# A nanobody against the DNA-binding protein HU

The surface that this nanobody covered on HU, a DNA-binding protein from Bacteroidota, combined a loop between two strands with a neighboring helix. It offered positively charged side chains, exposed backbone and small hydrophobic patches.

Target sequence: MTKAEVVKSIADTTGVDRQEVLQVVEAFMDTVKNAMSQGDNVYLRGFGSFVVKERAEKTARNISKQTTIIVPARKVPTFKPSKAFTAMIK

Starting nanobody sequence: QVQLQESGGGLVQAGGSLRLSCAASGRSVSDLVMGWYRQAPGKERELVATIFLTGSTAYADSVRGRFTIARDNAKNTVYLQMNSLNPEDTAVYYCNAEDTDDETGEIVDYWGQGTQVTVSS

A model of the two together, with the target as the first chain:
Amino acid sequence: MTKAEVVKSIADTTGVDRQEVLQVVEAFMDTVKNAMSQGDNVYLRGFGSFVVKERAEKTARNISKQTTIIVPARKVPTFKPSKAFTAMIK
Amino acid sequence: QVQLQESGGGLVQAGGSLRLSCAASGRSVSDLVMGWYRQAPGKERELVATIFLTGSTAYADSVRGRFTIARDNAKNTVYLQMNSLNPEDTAVYYCNAEDTDDETGEIVDYWGQGTQVTVSS
Repeated sequence: MTKAEVVKSIADTTGVDRQEVLQVVEAFMDTVKNAMSQGDNVYLRGFGSFVVKERAEKTARNISKQTTIIVPARKVPTFKPSKAFTAMIK
Repeated sequence: QVQLQESGGGLVQAGGSLRLSCAASGRSVSDLVMGWYRQAPGKERELVATIFLTGSTAYADSVRGRFTIARDNAKNTVYLQMNSLNPEDTAVYYCNAEDTDDETGEIVDYWGQGTQVTVSS
């Protein structure tokens, strides 16, 4: 399902003009991206959460070289579905 | 905090009907994603029905056409009308509410203690 198909489906369901729906969908995506880039999460009941997870710095051993390697911490944008949403998936 | 109390469970003969109630306190049911789940002995808890903030509903395939979820905002209560019951519907039925935490905004789930439904053949 493409963005164009999503926009058409929303317009048909809500009766809102297709171009206005497109603008709102684009703005929604931009709002989520901007919030997450600033370290804010987005929580939507019945749908899920857009969360920035930090993968912790960790150490690993290089057994052949007898040394320790540091894997740097990084931030990963993630979607965590709500229970109600997850339960719809069969 | 949201508190949920189920009622209306019991013993019913196959082909019969039963209505479960879930009374909520601490939040309006109009602001919650409300659902019913069930767990039979030795099985995992499974979705039965959900009513979303828009009023749209979702049902498990096994109950579609027989069960209806409805919200009563005046009584702050969600109902599950169960018709044409069969022995496979025997389970503990749990009410669930999805809300957001007031401080963190995170999605949180609240559960009732459950009500037993037993369908005899």

Nothing was measured at the bench: all structures and effects on binding were computed. Numbering ran sequentially along each chain, not by an antibody scheme.

The binder's CDR1 and CDR3 loops approached target R45, while CDR2 spanned from there to target M88. Its framework met target K83, A87 and K90. Each mutant was built on, and compared with, the best design so far, called the reference.

## The strands and the basic side chains

Y59M with I107V shifted predicted binding downward. Binder Y59, in CDR2, had no lasting contact, but I107, in CDR3, lay against target L44 and G48. The shorter valine may have filled that space less well, although the mutant could not be placed reliably.

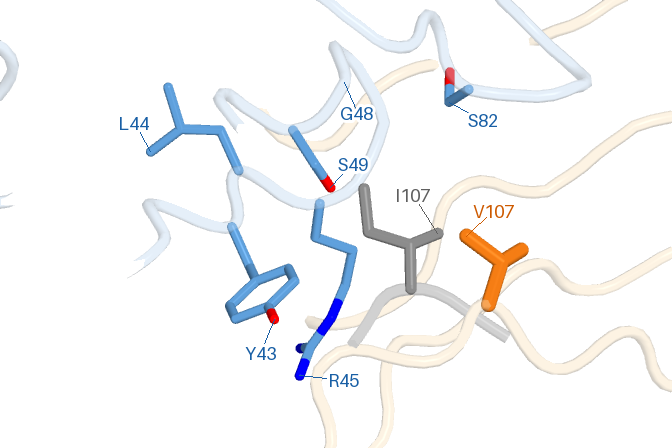
I107V is shown near target L44, R45 and G48, with the old side chain gray, the new one orange and target residues blue. In every panel, a dashed line is a polar contact in that particular model; the text counts only contacts that most of the models share.

The model suggested that Y59L, T104P and D109T together loosened binding. In CDR3, T104 had grazed target Y43, and D109 had rested on target K83. Proline restricts the backbone and threonine branches close to it, so either might have distorted the loop, but no dependable pose emerged.

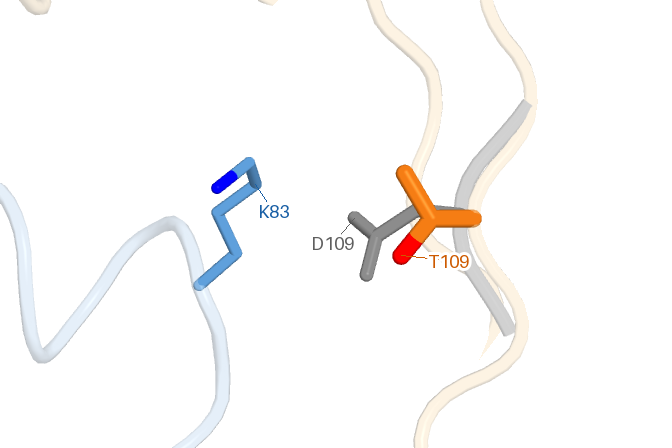
D109T is shown beside target K83, overlaid on the reference pose.

Calculations indicated that D99E with T100D disfavored complex formation. Both CDR3 positions had engaged target R45, D99 through a salt bridge and T100 through packing. The new geometry was uncertain, but extra negative charge near an arginine was apparently not enough.

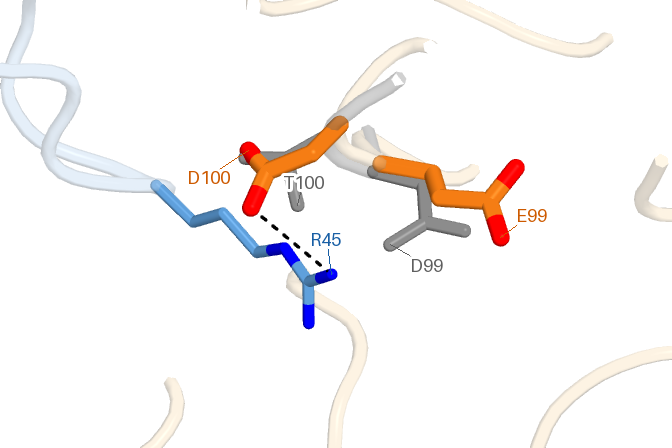
T100D and D99E are shown beside target R45.

## The glycine loop and the start of the helix

The computed effect of T50S, L53V and E98K was negative for binding. In CDR2, T50 had brushed target A84, and L53 had leaned on target R45. Binder E98, in CDR3, had hydrogen-bonded to target S82 and the backbone of G46, K83 and A84. Backbone NH groups at the start of a helix suit a carboxylate, whereas a lysine side chain cannot accept their hydrogen bonds. That was a plausible cause, though the pose was unresolved.

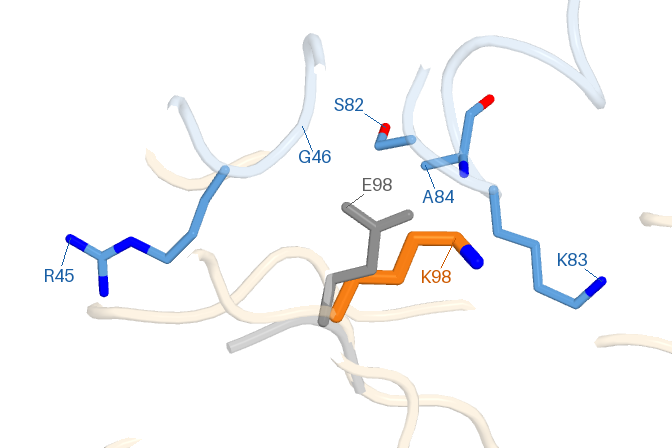
E98K is overlaid on the reference pose near target G46, S82, K83 and A84.

Predicted binding moved downward with E98Y and T104A. These CDR3 edits replaced the same glutamate and the threonine skimming target Y43. No trustworthy arrangement was found, perhaps because a bulky, neutral ring could not reproduce the carboxylate's bonds.

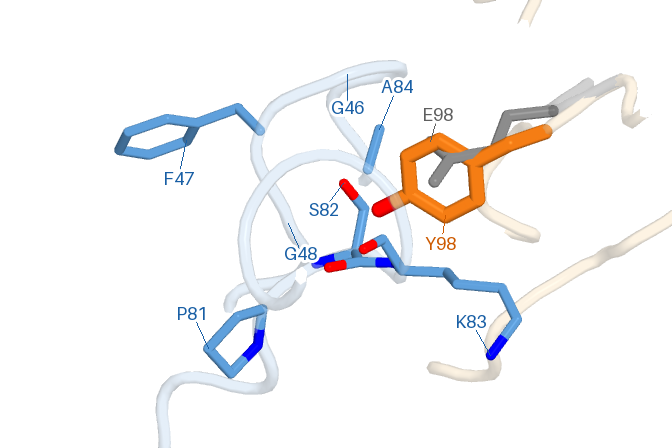
E98Y is overlaid on the reference pose near target G46, S82, K83 and A84.

V33W with N96D loosened binding in the model. Binder V33, in CDR1, had fitted against target R45 and G46, while N96, in CDR3, had just reached target K83. Tryptophan may have been too large for that spot, although the mutant's placement remained doubtful.

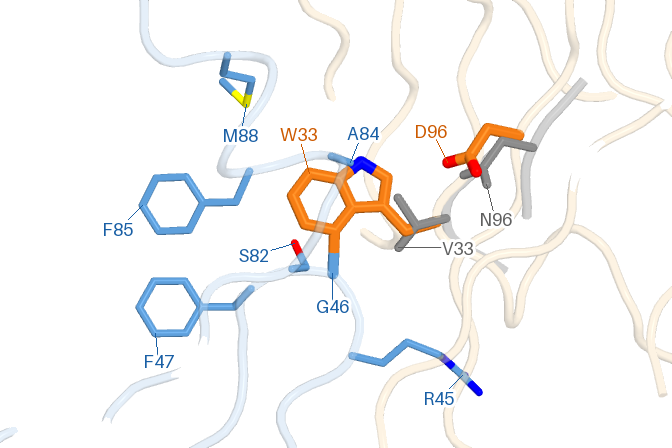
V33W and N96D are shown near target R45, G46, S82 and A84.

## From the strand tyrosine to the helix methionine

E106Y with D109S was calculated to disfavor the complex. These CDR3 positions had lain against target Y43 and K83, respectively. Tyrosines can stack, but no reliable pose supported that here. Losing negative charge beside a basic surface may have contributed.

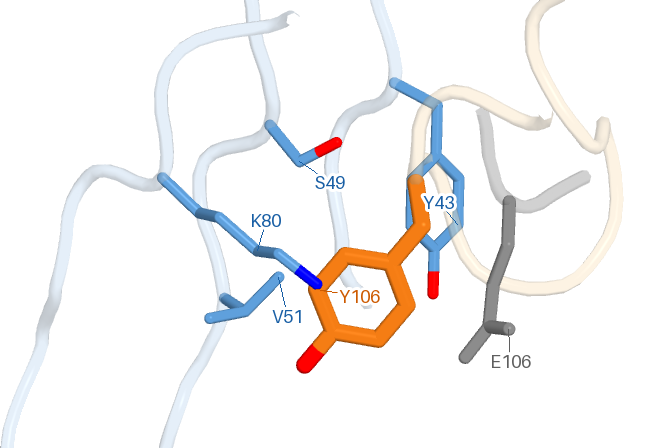
E106Y is overlaid on the reference pose near target Y43, S49, V51 and K80.

For F52V with L53Q, the computed outcome was negative. In CDR2, F52 had bridged target G46, A84 and M88, next to the leucine on target R45. A smaller side chain and a more polar one probably thinned this hydrophobic cover, although the new contacts could not be assigned.

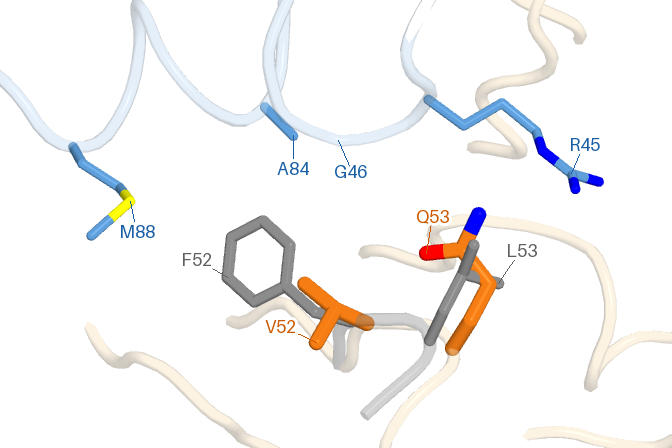
F52V and L53Q are overlaid on the reference pose near target R45, G46, A84 and M88.

A58V with D109N moved predicted binding upward, and this mutant replaced the starting design as the reference. Binder position 58, in CDR2, still met target M88, and binder position 109 still met target K83. Target R45 gained packing from binder I107 and lost it from binder T100. Valine may have fitted the methionine more snugly, while asparagine kept aspartate's shape. Neither edit was isolated, but the charge at binder position 109 appeared dispensable.

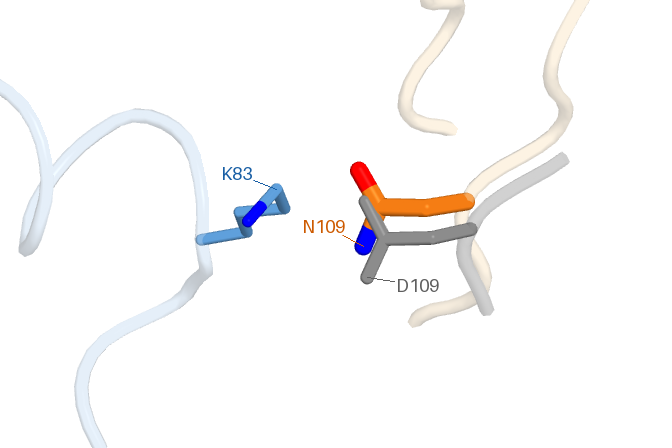
D109N is shown beside target K83.

Modeling suggested that F52Q, E98Y and I107A greatly loosened binding relative to this new reference. Together they removed the ring on target G46 and M88, the backbone-binding carboxylate, and much of the side chain against target L44, R45, G48 and S82. No convincing pose remained, and the loss could not be apportioned.

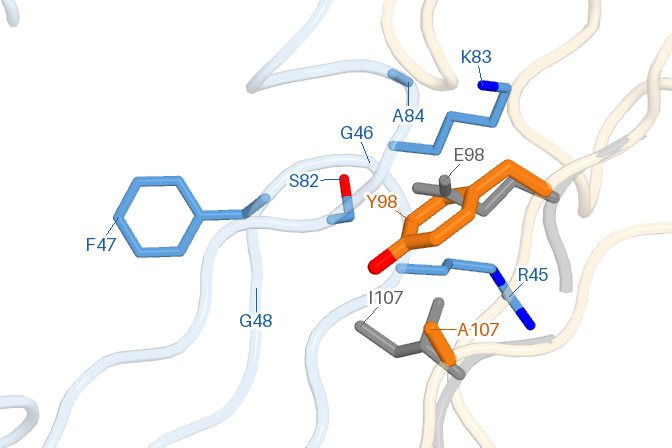
E98Y and I107A are overlaid on the reference pose near target R45, G46, G48 and S82.

## The rim and the center of the site

Calculations indicated that S56F with D102P favored complex formation, and both edits were carried forward. Binder S56, in CDR2, had lacked a stable partner, whereas F56 grazed target M88. Binder F52 also regained contact with target A84. Position 102, in CDR3, made no steady contact before or after. Proline might have stiffened that loop helpfully, but the contacts explained little of the gain.

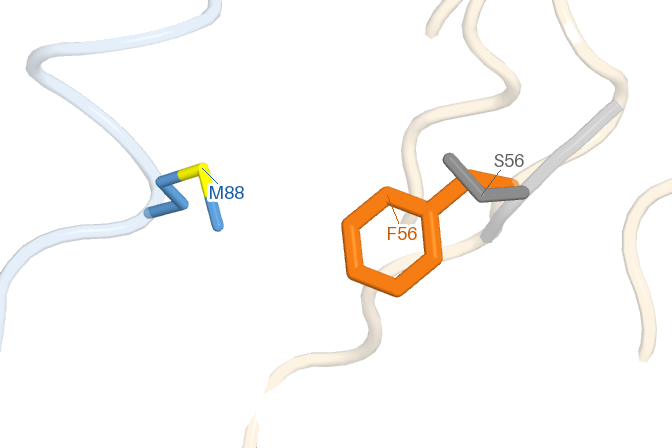
S56F is shown beside target M88.

The computed result for F52Y, L53F and E98K was strongly negative. The CDR2 edits enlarged side chains already seated on target R45, G46, A84 and M88, and the lysine reversed the charge facing the target backbone. Crowding and lost hydrogen bonds were both plausible, with no settled pose to separate them.

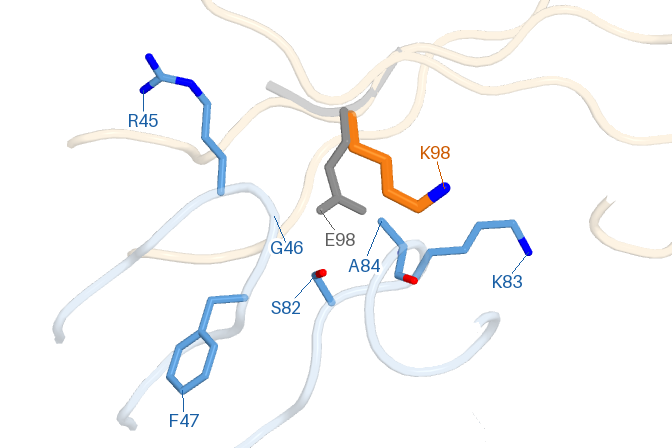
E98K is overlaid on the reference pose near target G46, S82, K83 and A84.

L53E with E98Q sent predicted binding sharply downward. Glutamine is about glutamate's size but uncharged, so it may have held the backbone of target G46, K83 and A84 less well. The other edit replaced the leucine on target R45 with an acid. A salt bridge was conceivable there, but the model could not position the binder with confidence.

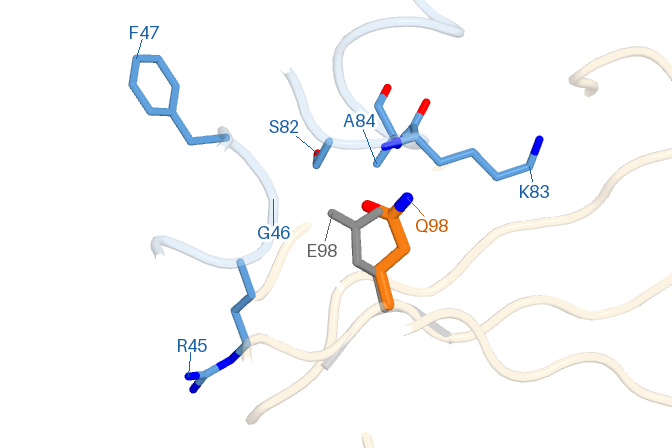
E98Q is overlaid on the reference pose near target G46, S82, K83 and A84.

The modeled complex suggested that R27W with D99Q loosened binding. In CDR1, R27 had put a like charge near target R45, and W27 made no persistent contact. Binder D99 by then only brushed that arginine, as did Q99. Binder D31 gained a salt bridge to target R45, while framework Y37 lost its packing against target K83. These mixed changes did not clearly explain the result.

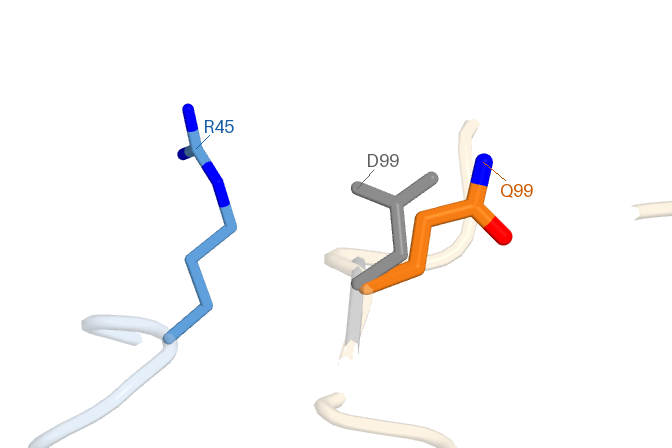
D99Q is shown beside target R45.

F52W with T104Y was calculated to disfavor the complex strongly. Binder W52 still covered target G46, A84 and M88, and even added a hydrogen bond to the G46 backbone. Binder Y104, like the threonine, only skimmed target Y43, while framework Y37 parted from target K83. So large a loss was not evident from the contacts, and an extra hydrogen bond was no guarantee of improvement.

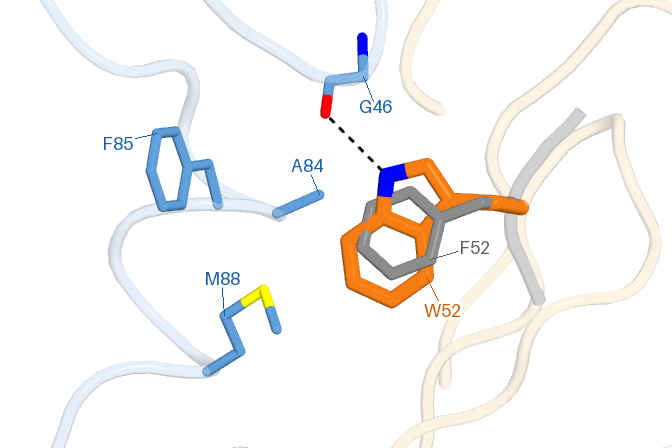
F52W is shown near target G46, A84, F85 and M88.

## Around target Y43 and R45

The computed effect of G105K with I107K was strongly negative. In CDR3, G105 had lightly touched target Y43, and I107 had nestled among target L44, R45, G48 and S82. The mutant had no well-defined pose. Lysines could have repelled the target arginine while sacrificing glycine's flexibility and isoleucine's hydrophobic fit.

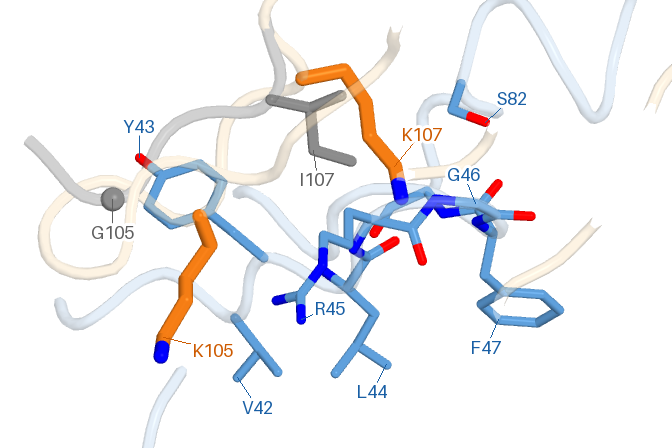
I107K and G105K are overlaid on the reference pose near target Y43, L44, R45 and G48.

Predicted binding fell steeply with D31S, T104A and E106P. Binder D31, in CDR1, had made a backbone hydrogen bond with target R45, while binder E106 and, marginally, T104 had touched target Y43. Serine could in principle keep a backbone bond, so a proline-induced bend in CDR3 was a reasonable suspect, although the geometry was too uncertain to tell.

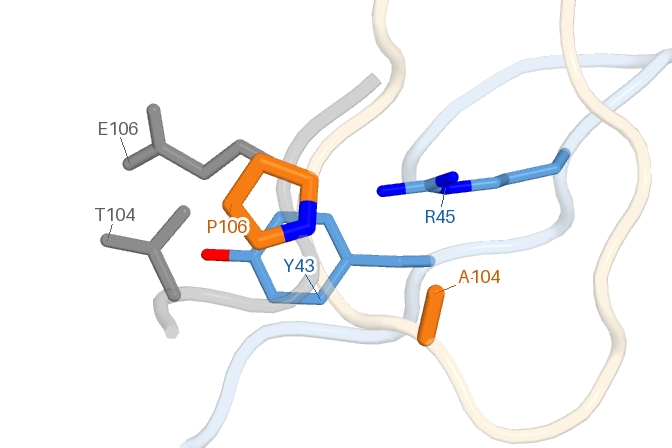
E106P and T104A are shown near target Y43 and R45.

The modeled complex suggested that S28A, T57I and T100N tightened binding, and this mutant became the reference. Positions 28, in CDR1, and 57, in CDR2, had no regular target contact in either form. Binder T100 had returned to lie against target R45, and N100 kept that packing while adding a hydrogen bond. An amide oxygen suits arginine's donor groups, making this the most visible explanation, though the other edits may have contributed.

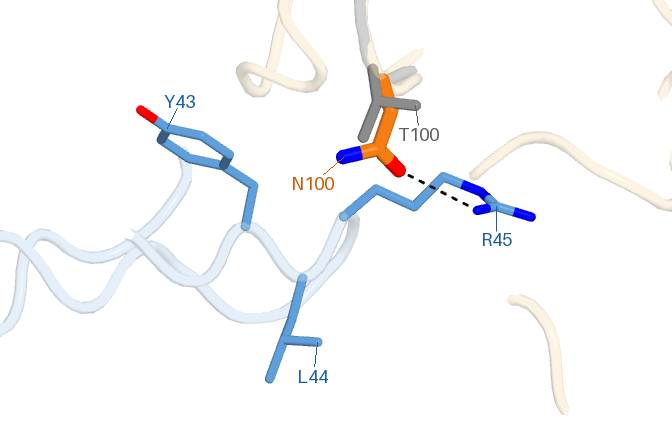
T100N is shown near target Y43, L44 and R45.

Calculations indicated that L53I with N100F strongly disfavored complex formation. Binder F100 still lay against target R45 but could not hydrogen-bond to it, and binder I53 scarcely reached the arginine that leucine had pressed against. The hold on this residue was probably weakened from both CDR2 and CDR3.

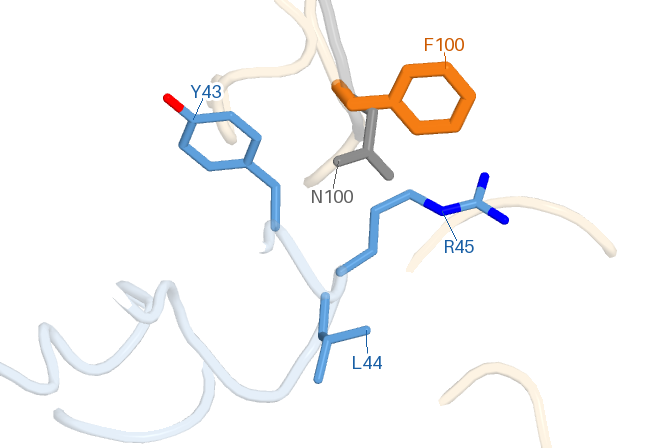
N100F is shown near target Y43, L44 and R45.

## The whole interface

The best design carried S28A, S56F, T57I, A58V, T100N, D102P and D109N. Its predicted binding was far better than that of the starting nanobody, and its interface was modeled with confidence.

Final nanobody sequence: QVQLQESGGGLVQAGGSLRLSCAASGRAVSDLVMGWYRQAPGKERELVATIFLTGFIVYADSVRGRFTIARDNAKNTVYLQMNSLNPEDTAVYYCNAEDNDPETGEIVNYWGQGTQVTVSS

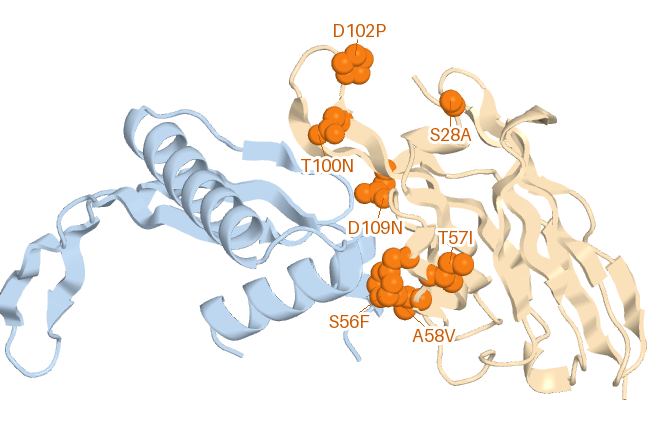
The whole final complex is shown with the target pale blue, the binder pale orange and side chains that differ from the start as orange spheres.

The predictions favored keeping a central set of binder residues: the E98 carboxylate against the target's loop and helix backbone, the F52 ring across target G46, A84 and M88, and the hydrophobic I107 beside target L44 and G48. Every mutant that altered them fared worse, though always with accompanying edits.

Around target R45, the predictions favored packing from binder L53, a salt bridge from D99 and a small hydrogen-bonding amide at position 100. Toward the helix, they favored designs with hydrophobic binder residues at 56 and 58 near target M88, and asparagine at 109 against target K83. They went against designs that put lysine or extra aromatic bulk in the center, trimmed its hydrophobic side chains, or placed proline where CDR3 passed target Y43.